A nanobody faces a problem of mixed chemistry at this site on arsenate reductase from a Porticoccaceae bacterium. Greasy helical side chains lie beside asparagines, exposed backbone and a positively charged tail, so a binder must cover nonpolar surface while replacing the hydrogen bonds that polar groups would otherwise make to water. All structures and effects on binding described here are computed, with each verdict drawn from a prediction model's assessment of the interface and none from measurement.

Target sequence: MDYIYGIKTCDKVKKAVSWLQNNGVEYQYVDLRSKTFDNSKVDDWLRQVGSEQLLNKKSRTWRNLDESITSNIQDSHILSLLVEYPTLIKRPILESSDKLIIDFDEEKYLTFYTKKR

Starting nanobody: QVQLVESGGGLVQPGGRLRLSCAASGFTFSTYVMQWYRQSPGTERELVAAILPKGGAADYGDSVKGRFTISRDNAKTTVYLEMNSLKPEDTATYYCSAQNNYEQYWGRGTQVTVSS

Structure prediction before any mutation:
């Protein structure tokens, strides 16, 4: 089972879901703000891809954070920040088995589903 | 019982064309990614082309892009590879493959030889 993680009002998340549906790919949507979302997933993603790949520094949430937080951010604090502010997570996240694709890119999605896995 | 049967291979001159077919049975064809691989002696199999379950999107290996076209007919449970502007380096055994998250099936292959 493949999973798409995101926030349903996000345009890139809508585009990713539409792409999967239009191409006949089976998936399950998981909302990052759901009360049932397992935040240990965020820790797993950080370990797998690192903070540079996962942290959305272009978000309004990032721009509104106190400069003392953003100028002194360290890896040990990034997990709690992403858990507190899910809009800081780059989205969508496609998870298939043990592989992740961060952000929606039509060419990356096509390559992922057409290559031998 | 899953079967993938390739046909349409043969001997062709450089610059020529061939059309490969792969007839599938024994599985739900319309939910699988269909692929063509090729292998020359002493090399690993390489992906040539792949097409998503609904047939709207396809991808190609760099060396065949613009020359080869993959297509599928879900009603006939068949995938095709149209091969144009063939080159000697396209000489290989071509294999049909079907893949989802759980399984990958293979055909026996069909030989394509491009003589120089």
């Amino acid at each position: 089972m493949d999973y798409i993680y995101g926030i349903k009002t996000c345009d890139k998340v809508k585009k990713a879901v539409s792409w999967l549906q239009n191409n006949g790919v089976e998936y399950q949507y998981v909302d990052l703000r759901s009360k049932t979302f397992d935040n240990s997933k965020v820790d797993d993603w950080l370990r797998q891809v690192g903070s540079e790949q996962l942290l959305n520094k272009k978000s309004r949430t990032w721009r509104n954070l106190d400069e003392s937080i953003t100028s002194n951010i360290q890896d040990s604090h990034i997990l709690s920040l992403l858990v507190e502010y899910p809009t800081l997570i780059k989205r969508p996240i496609l998870e298939s088995s043990d592989k992740l694709i961060i952000d929606f890119d039509e060419e990356k999605y096509l390559t992922f589903y057409t290559k031998k896995r | 019982q899953v079967q993938l049967v390739e046909s349409g291979g043969g001997l062709v001159q450089p610059g020529g064309r061939l059309r490969l077919s792969c007839a599938a049975s024994g599985f739900t064809f319309s939910t699988y990614v269909m692929q063509w691989y090729r292998q020359s002696p002493g090399t690993e199999r390489e992906l040539v082309a792949a097409i998503l379950p609904k047939g709207g999107a396809a991808d190609y290996g760099d060396s065949v892009k613009g020359r080869f076209t993959i297509s599928r007919d879900n009603a006939k449970t068949t995938v095709y590879l149209e091969m144009n502007s063939l080159k000697p380096e396209d000489t290989a055994t071509y294999y049909c493959s079907a893949q989802n998250n759980y399984e990958q099936y293979w055909g026996r292959g069909t030989q394509v030889t491009v003589s120089s």

Residues are numbered sequentially along each chain, without an antibody numbering scheme. Every substitution is in the nanobody, and each mutant is compared with its parent, the best design up to that point.

## Positions 33 and 52

What follows from changing valine 33 to leucine and leucine 52 to phenylalanine? The pair is predicted to weaken binding. In the parent, Val33 of CDR1 only grazes the target's Tyr113 and Thr114, while Leu52 of CDR2 nestles among its Trp19, Asn23, Leu110, Tyr113 and Thr114. The mutant has no reliable pose. Both replacements are larger, so crowding is plausible, but neither can be blamed individually.

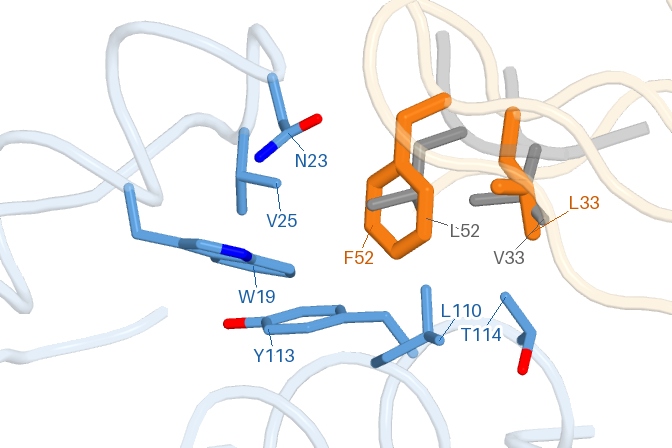
Leucine 52 to phenylalanine and valine 33 to leucine near the target's Trp19, Tyr113 and Thr114, with old side chains gray, new ones orange and target residues blue. Each close-up shows one of several predicted models, with close polar atoms joined by dashes; the description keeps to bonds found in a majority of the models.

## Positions 52, 58 and 101

How does a mutant fare with leucine 52 to threonine, alanine 58 to phenylalanine and asparagine 101 to lysine? It is strongly disfavored by the calculation. The parent's Ala58 only brushes the target's Leu110, but Asn101 in CDR3 hydrogen-bonds to the target's Asp2 and Arg117. Lysine might suit the aspartate yet repel the arginine, and threonine offers less nonpolar surface than Leu52. With no dependable model of the complex, these remain inferences.

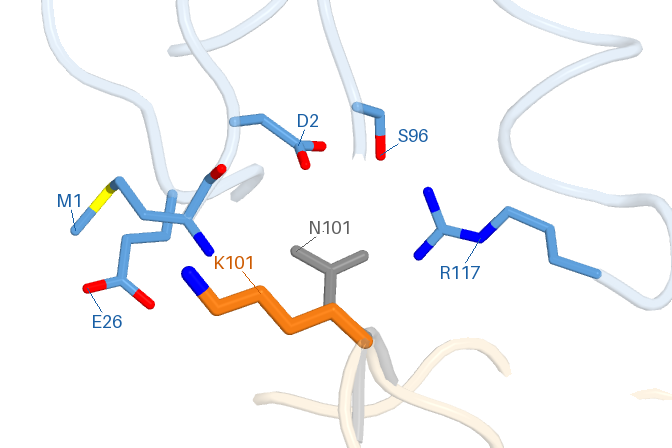
Asparagine 101 to lysine, laid onto the parent's pose, near the target's Asp2 and Arg117.

## Positions 54 and 100

What about lysine 54 to arginine with asparagine 100 to glycine? Together they are predicted to diminish binding sharply, and the model cannot place the mutant with confidence. The parent's Lys54 hydrogen-bonds to the backbone of the target's Gln21 and lies against its Asn23 and Gly24; Asn100 hardly reaches the target's Arg117. Arginine keeps the charge but changes the geometry, and glycine may loosen CDR3.

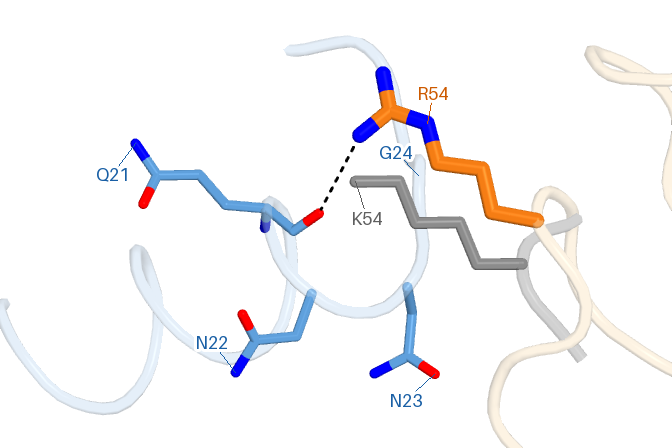
Lysine 54 to arginine beside the target's Gln21, Asn23 and Gly24.

## Positions 53 and 54

What is the effect of proline 53 to glutamine plus lysine 54 to asparagine? The combination is predicted to be harmful. Gln53 rests on the target's Gly24 as proline does. Asn54 moves the hydrogen bond from the target's Gln21 backbone to that of Asn22, and the nanobody's Ala57 backbone gains a bond to the target's Asn23. These reasonable-looking contacts do not explain the setback.

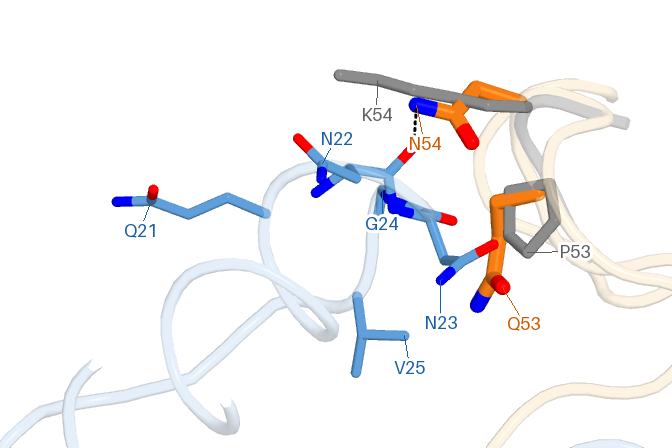
Proline 53 to glutamine and lysine 54 to asparagine along the target's Gln21 to Val25.

## Positions 100 and 101

How does the complex respond to asparagine 100 to glutamate and asparagine 101 to methionine? This mutant is predicted to destabilize it severely. Glutamate could in principle pair with the target's Arg117, but no trustworthy pose emerges to show it. Methionine cannot reproduce the hydrogen bonds from the Asn101 side chain to the target's Asp2 and Arg117, which may account for the loss.

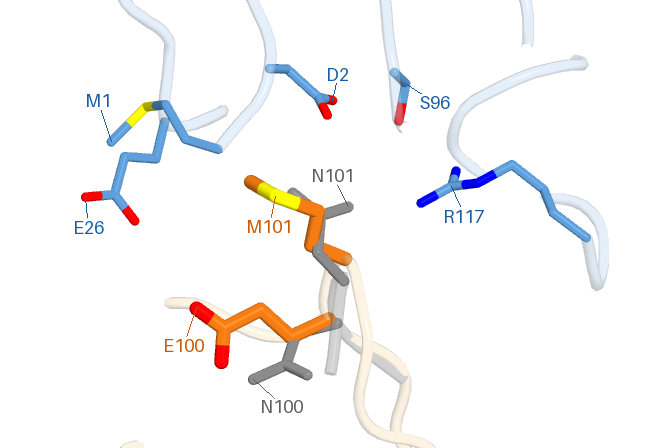
Asparagine 100 to glutamate and asparagine 101 to methionine near the target's Asp2, Ser96 and Arg117.

## Positions 57, 59 and 101

What comes of alanine 57 to tryptophan, aspartate 59 to serine and asparagine 101 to lysine? Binding is predicted to weaken greatly, leaving the pose uncertain. In the parent, Ala57 sits at the fringe of the target's Asn23 and Leu110, and Asp59 leans on its Leu110 and Thr114. Tryptophan may overfill the gap and serine may give up contact, while the Asn101 amide is again removed.

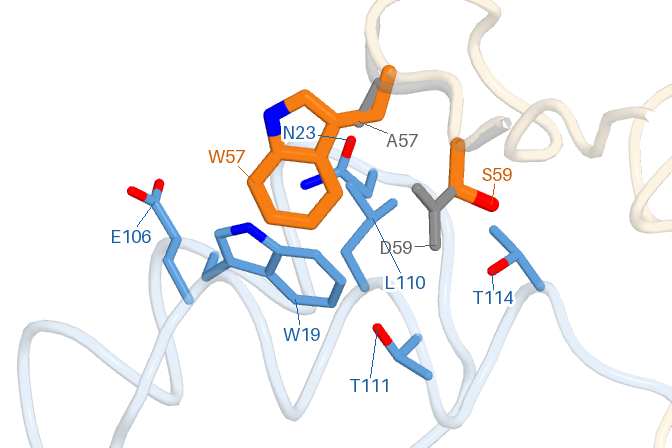
Alanine 57 to tryptophan and aspartate 59 to serine, laid onto the parent's pose, near the target's Asn23, Leu110 and Thr114.

## Position 50

What does alanine 50 to isoleucine do by itself? It is predicted to be very harmful. The Ala50 methyl group sits directly against the target's Thr114, and with isoleucine the model finds no convincing arrangement. The likely reason is that this spot has too little room for a branched side chain.

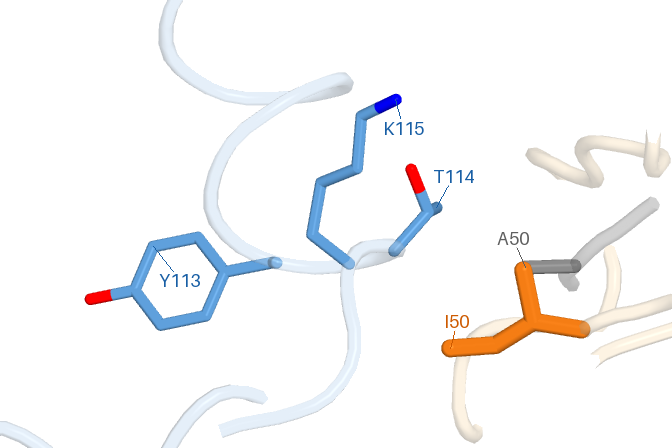
Alanine 50 to isoleucine beside the target's Tyr113, Thr114 and Lys115.

## Positions 54 and 57

What happens with lysine 54 to threonine and alanine 57 to threonine? The pair is predicted to strengthen binding, and this mutant becomes the parent. Thr54 trades the bond to the target's Gln21 for one to its Asn22 backbone, and adds a backbone-to-backbone bond with its Asn23. Thr57 turns marginal contacts into a hydrogen bond with that same Asn23 and a nonpolar contact with the target's Leu110. The nanobody's Asp59 also gains a bond to the target's Thr114.

Threonine, carrying both a hydroxyl and a methyl group, seems suited to this border between polar and greasy surface, although the credit cannot be divided between the substitutions.

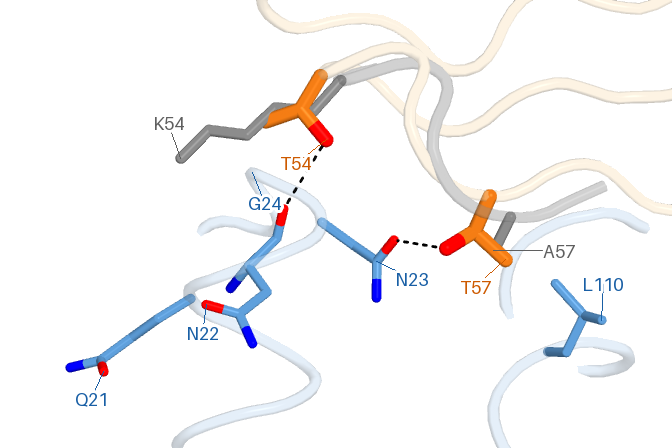
Lysine 54 to threonine and alanine 57 to threonine near the target's Asn22, Asn23 and Leu110.

## Positions 52, 54 and 57

Where do leucine 52 to arginine, threonine 54 to asparagine and threonine 57 to serine lead? The calculation heavily disfavors them and yields no firm pose. Arginine would bring a charge to the spot where Leu52 meets the target's Trp19 and Tyr113. Serine lacks the methyl with which Thr57 probably touches the target's Leu110, and Asn54 may alter the fit at the target's Asn22 and Asn23.

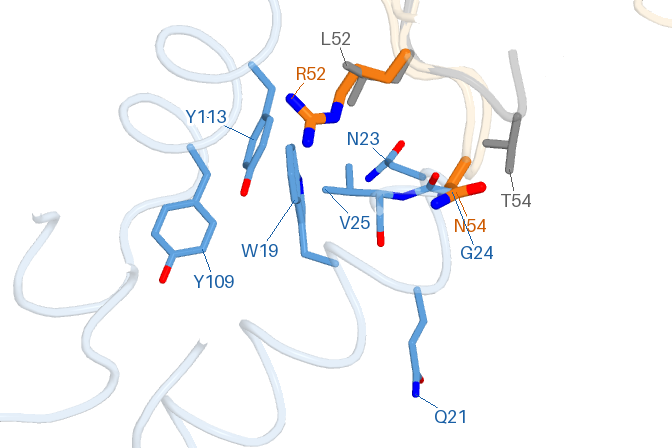
Leucine 52 to arginine and threonine 54 to asparagine, laid onto the parent's pose, near the target's Trp19, Asn23 and Tyr113.

## Position 100

And asparagine 100 to threonine alone? It is predicted to be harmless, with no clear gain, so the parent stays. Asn100 has no consistent partner on the target, and threonine only skims the target's Arg117, as befits a position at the edge of the interface.

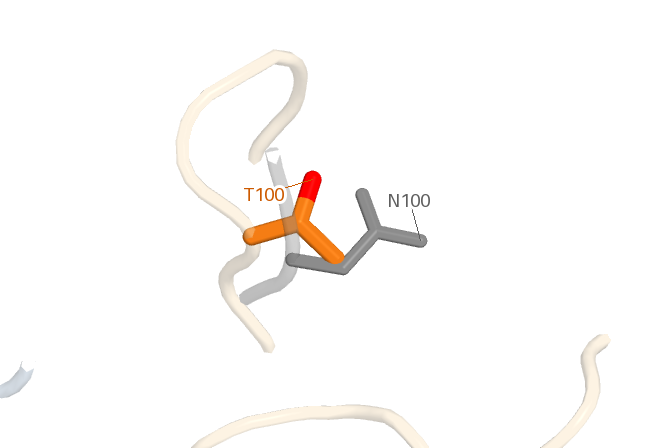
Asparagine 100 to threonine, with no target residue close enough to be drawn.

## Positions 50 and 104

What results from alanine 50 to threonine with glutamine 104 to aspartate? The complex is predicted to be greatly destabilized. Thr50 stays against the target's Thr114 and even bonds to its backbone, but the nanobody's Thr57 and Asp59 lose touch with the target's Leu110. Asp104 in CDR3 gives up the glutamine's contact with the target's Lys116 and only just reaches its Arg117. Extra bulk at position 50 may push CDR2 away, though the aspartate could also be responsible.

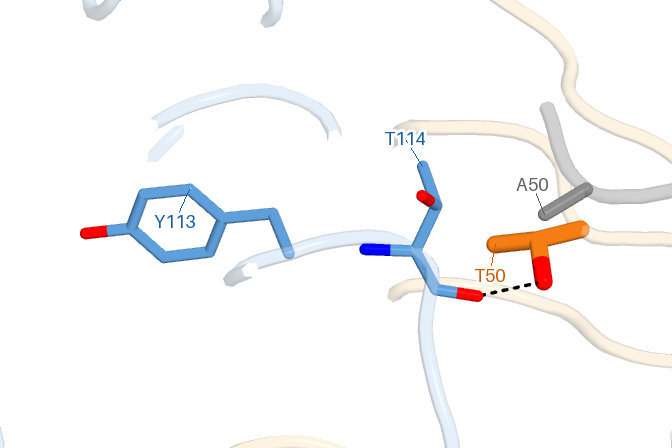
Alanine 50 to threonine beside the target's Tyr113 and Thr114.

## Positions 50 and 54

How do alanine 50 to isoleucine and threonine 54 to serine fare together? They are predicted to diminish binding steeply, and no pose is well supported. Isoleucine beside the target's Thr114 is already costly alone in the starting design, so this says little about whether serine could keep the Thr54 bonds to the target's Asn22 and Asn23.

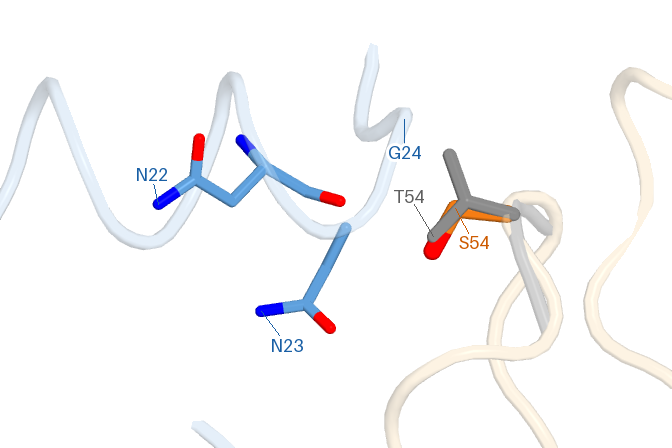
Threonine 54 to serine, laid onto the parent's pose, beside the target's Asn22, Asn23 and Gly24.

## Positions 52 and 104

What of leucine 52 to threonine with glutamine 104 to glycine? A large drop in binding is predicted, with the docking left unresolved. Threonine probably covers the target's Trp19 and Tyr113 less well than leucine, and glycine has no side chain to lay against its Lys116. Either could matter.

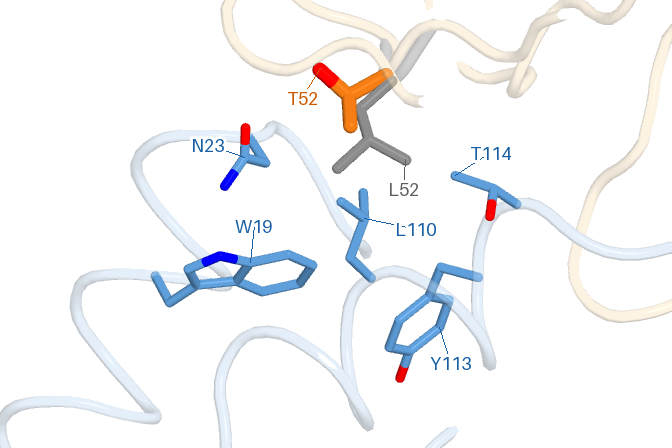
Leucine 52 to threonine, laid onto the parent's pose, near the target's Trp19, Asn23 and Tyr113.

## Position 99

What does glutamine 99 to tyrosine do in CDR3? It is predicted to boost binding and is carried forward. Gln99 bonds to the target's Lys115 backbone and touches its Arg117, whereas Tyr99 lies against Lys115, perhaps setting its ring along the lysine's hydrocarbon stem.

The target's tail appears to rearrange. Its Lys116 now touches the nanobody's Leu47, forms a salt bridge with Asp59 and hydrogen-bonds to the Tyr60 backbone. These gains seem to outweigh the lost bonds from the nanobody's Asp59 and Asn101 to the target's Thr114 and Arg117, respectively.

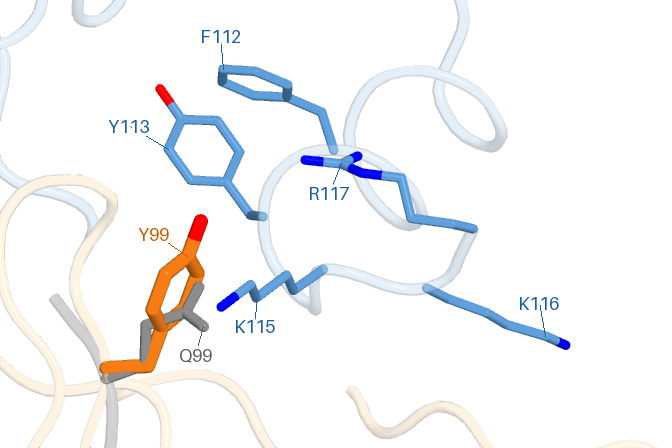
Glutamine 99 to tyrosine near the target's Lys115, Lys116 and Arg117.

## Positions 53, 56 and 100

What is the verdict on proline 53 to glutamine, glycine 56 to lysine and asparagine 100 to threonine? The trio is favored by the calculation and becomes the parent. Gln53 keeps the contact with the target's Gly24, extends to its Val25 and makes a backbone-to-backbone bond with its Asn23, possibly using the amide hydrogen that proline lacks. Lys56 bonds to the target's Asn22, where glycine has no lasting contact. The nanobody's Asp62 loses a salt bridge to the target's Lys116, and Asn101 slips off the target's Tyr113.

Thr100 remains unengaged, so the gain probably comes from CDR2. Gln53 also appears in the disfavored mutant with Asn54, so its value may depend on its neighbors.

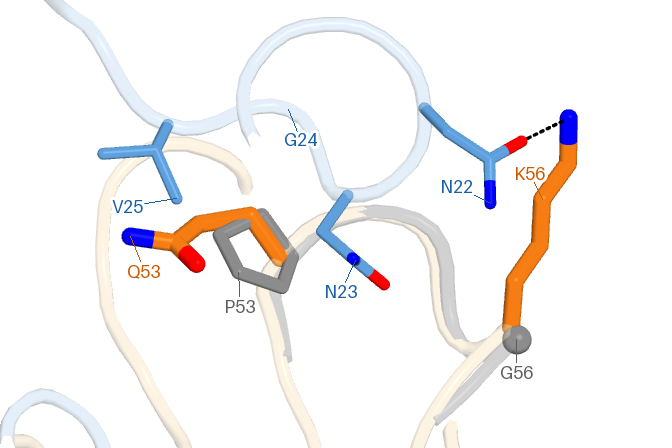
Proline 53 to glutamine and glycine 56 to lysine along the target's Asn22 to Val25.

## Positions 54 and 102

What happens on changing threonine 54 to glutamine and tyrosine 102 to asparagine? Binding is predicted to weaken sharply. Gln54 retains the backbone pairing with the target's Asn23 and touches its Gly24, but loses the bond to its Asn22. The parent's Tyr102 lies against the target's Met1 and Ser97, bonding to their backbones and to its Asp2; the shorter asparagine scarcely reaches Ser97. The nanobody's Asn101 also leaves the target's Phe112. Losing the tyrosine looks costly, but it is not tested alone.

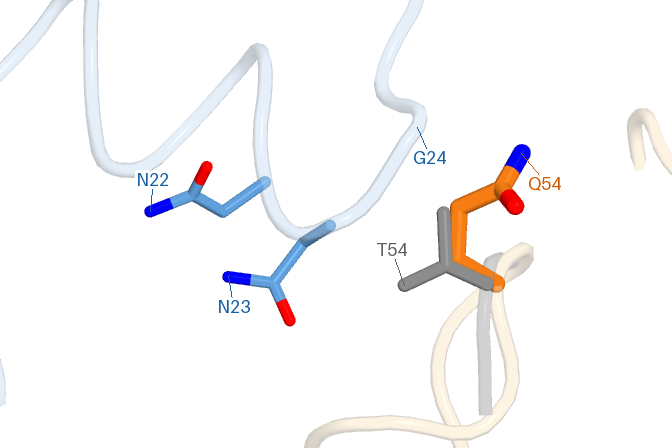
Threonine 54 to glutamine beside the target's Asn22, Asn23 and Gly24.

## What the target wants

The best design overall carries Gln53, Thr54, Lys56, Thr57, Tyr99 and Thr100. It is predicted to bind far more strongly than the starting nanobody, and its interface is modelled with confidence.

Final nanobody: QVQLVESGGGLVQPGGRLRLSCAASGFTFSTYVMQWYRQSPGTERELVAAILQTGKTADYGDSVKGRFTISRDNAKTTVYLEMNSLKPEDTATYYCSAYTNYEQYWGRGTQVTVSS

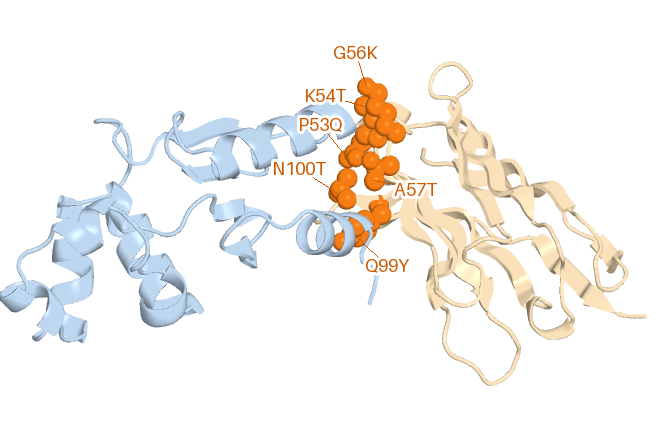
The whole final complex, with the target pale blue, the nanobody pale orange and the side chains that differ from the start as orange spheres.

The predictions favor a CDR2 with small Ala50 against the target's Thr114 and nonpolar Leu52 against its Trp19 and Tyr113. Around these, they favor hydrogen bonding to the target's Asn22 and Asn23 through Gln53, Thr54, Lys56 and Thr57, the last also touching the target's Leu110.

For the target's tail, they favor aromatic Tyr99 against Lys115 and acidic Asp59 opposite Lys116. The nanobody's Gln35 and Gln104 add hydrogen bonds to the target's Thr114 backbone and Lys115, respectively, though its Lys65 sits near the like charge of Lys116. At the target's N-terminus and Ser96–Ser97, the favored design keeps polar Asn101 and the long, hydrogen-bonding Tyr102. Position 100 accepts asparagine or threonine.

The clearest thing to avoid is bulk at position 50. Every mutant that replaces Leu52, Asn101, Tyr102 or Gln104 is also disfavored, but always alongside other substitutions, so the case for keeping each of them is less direct.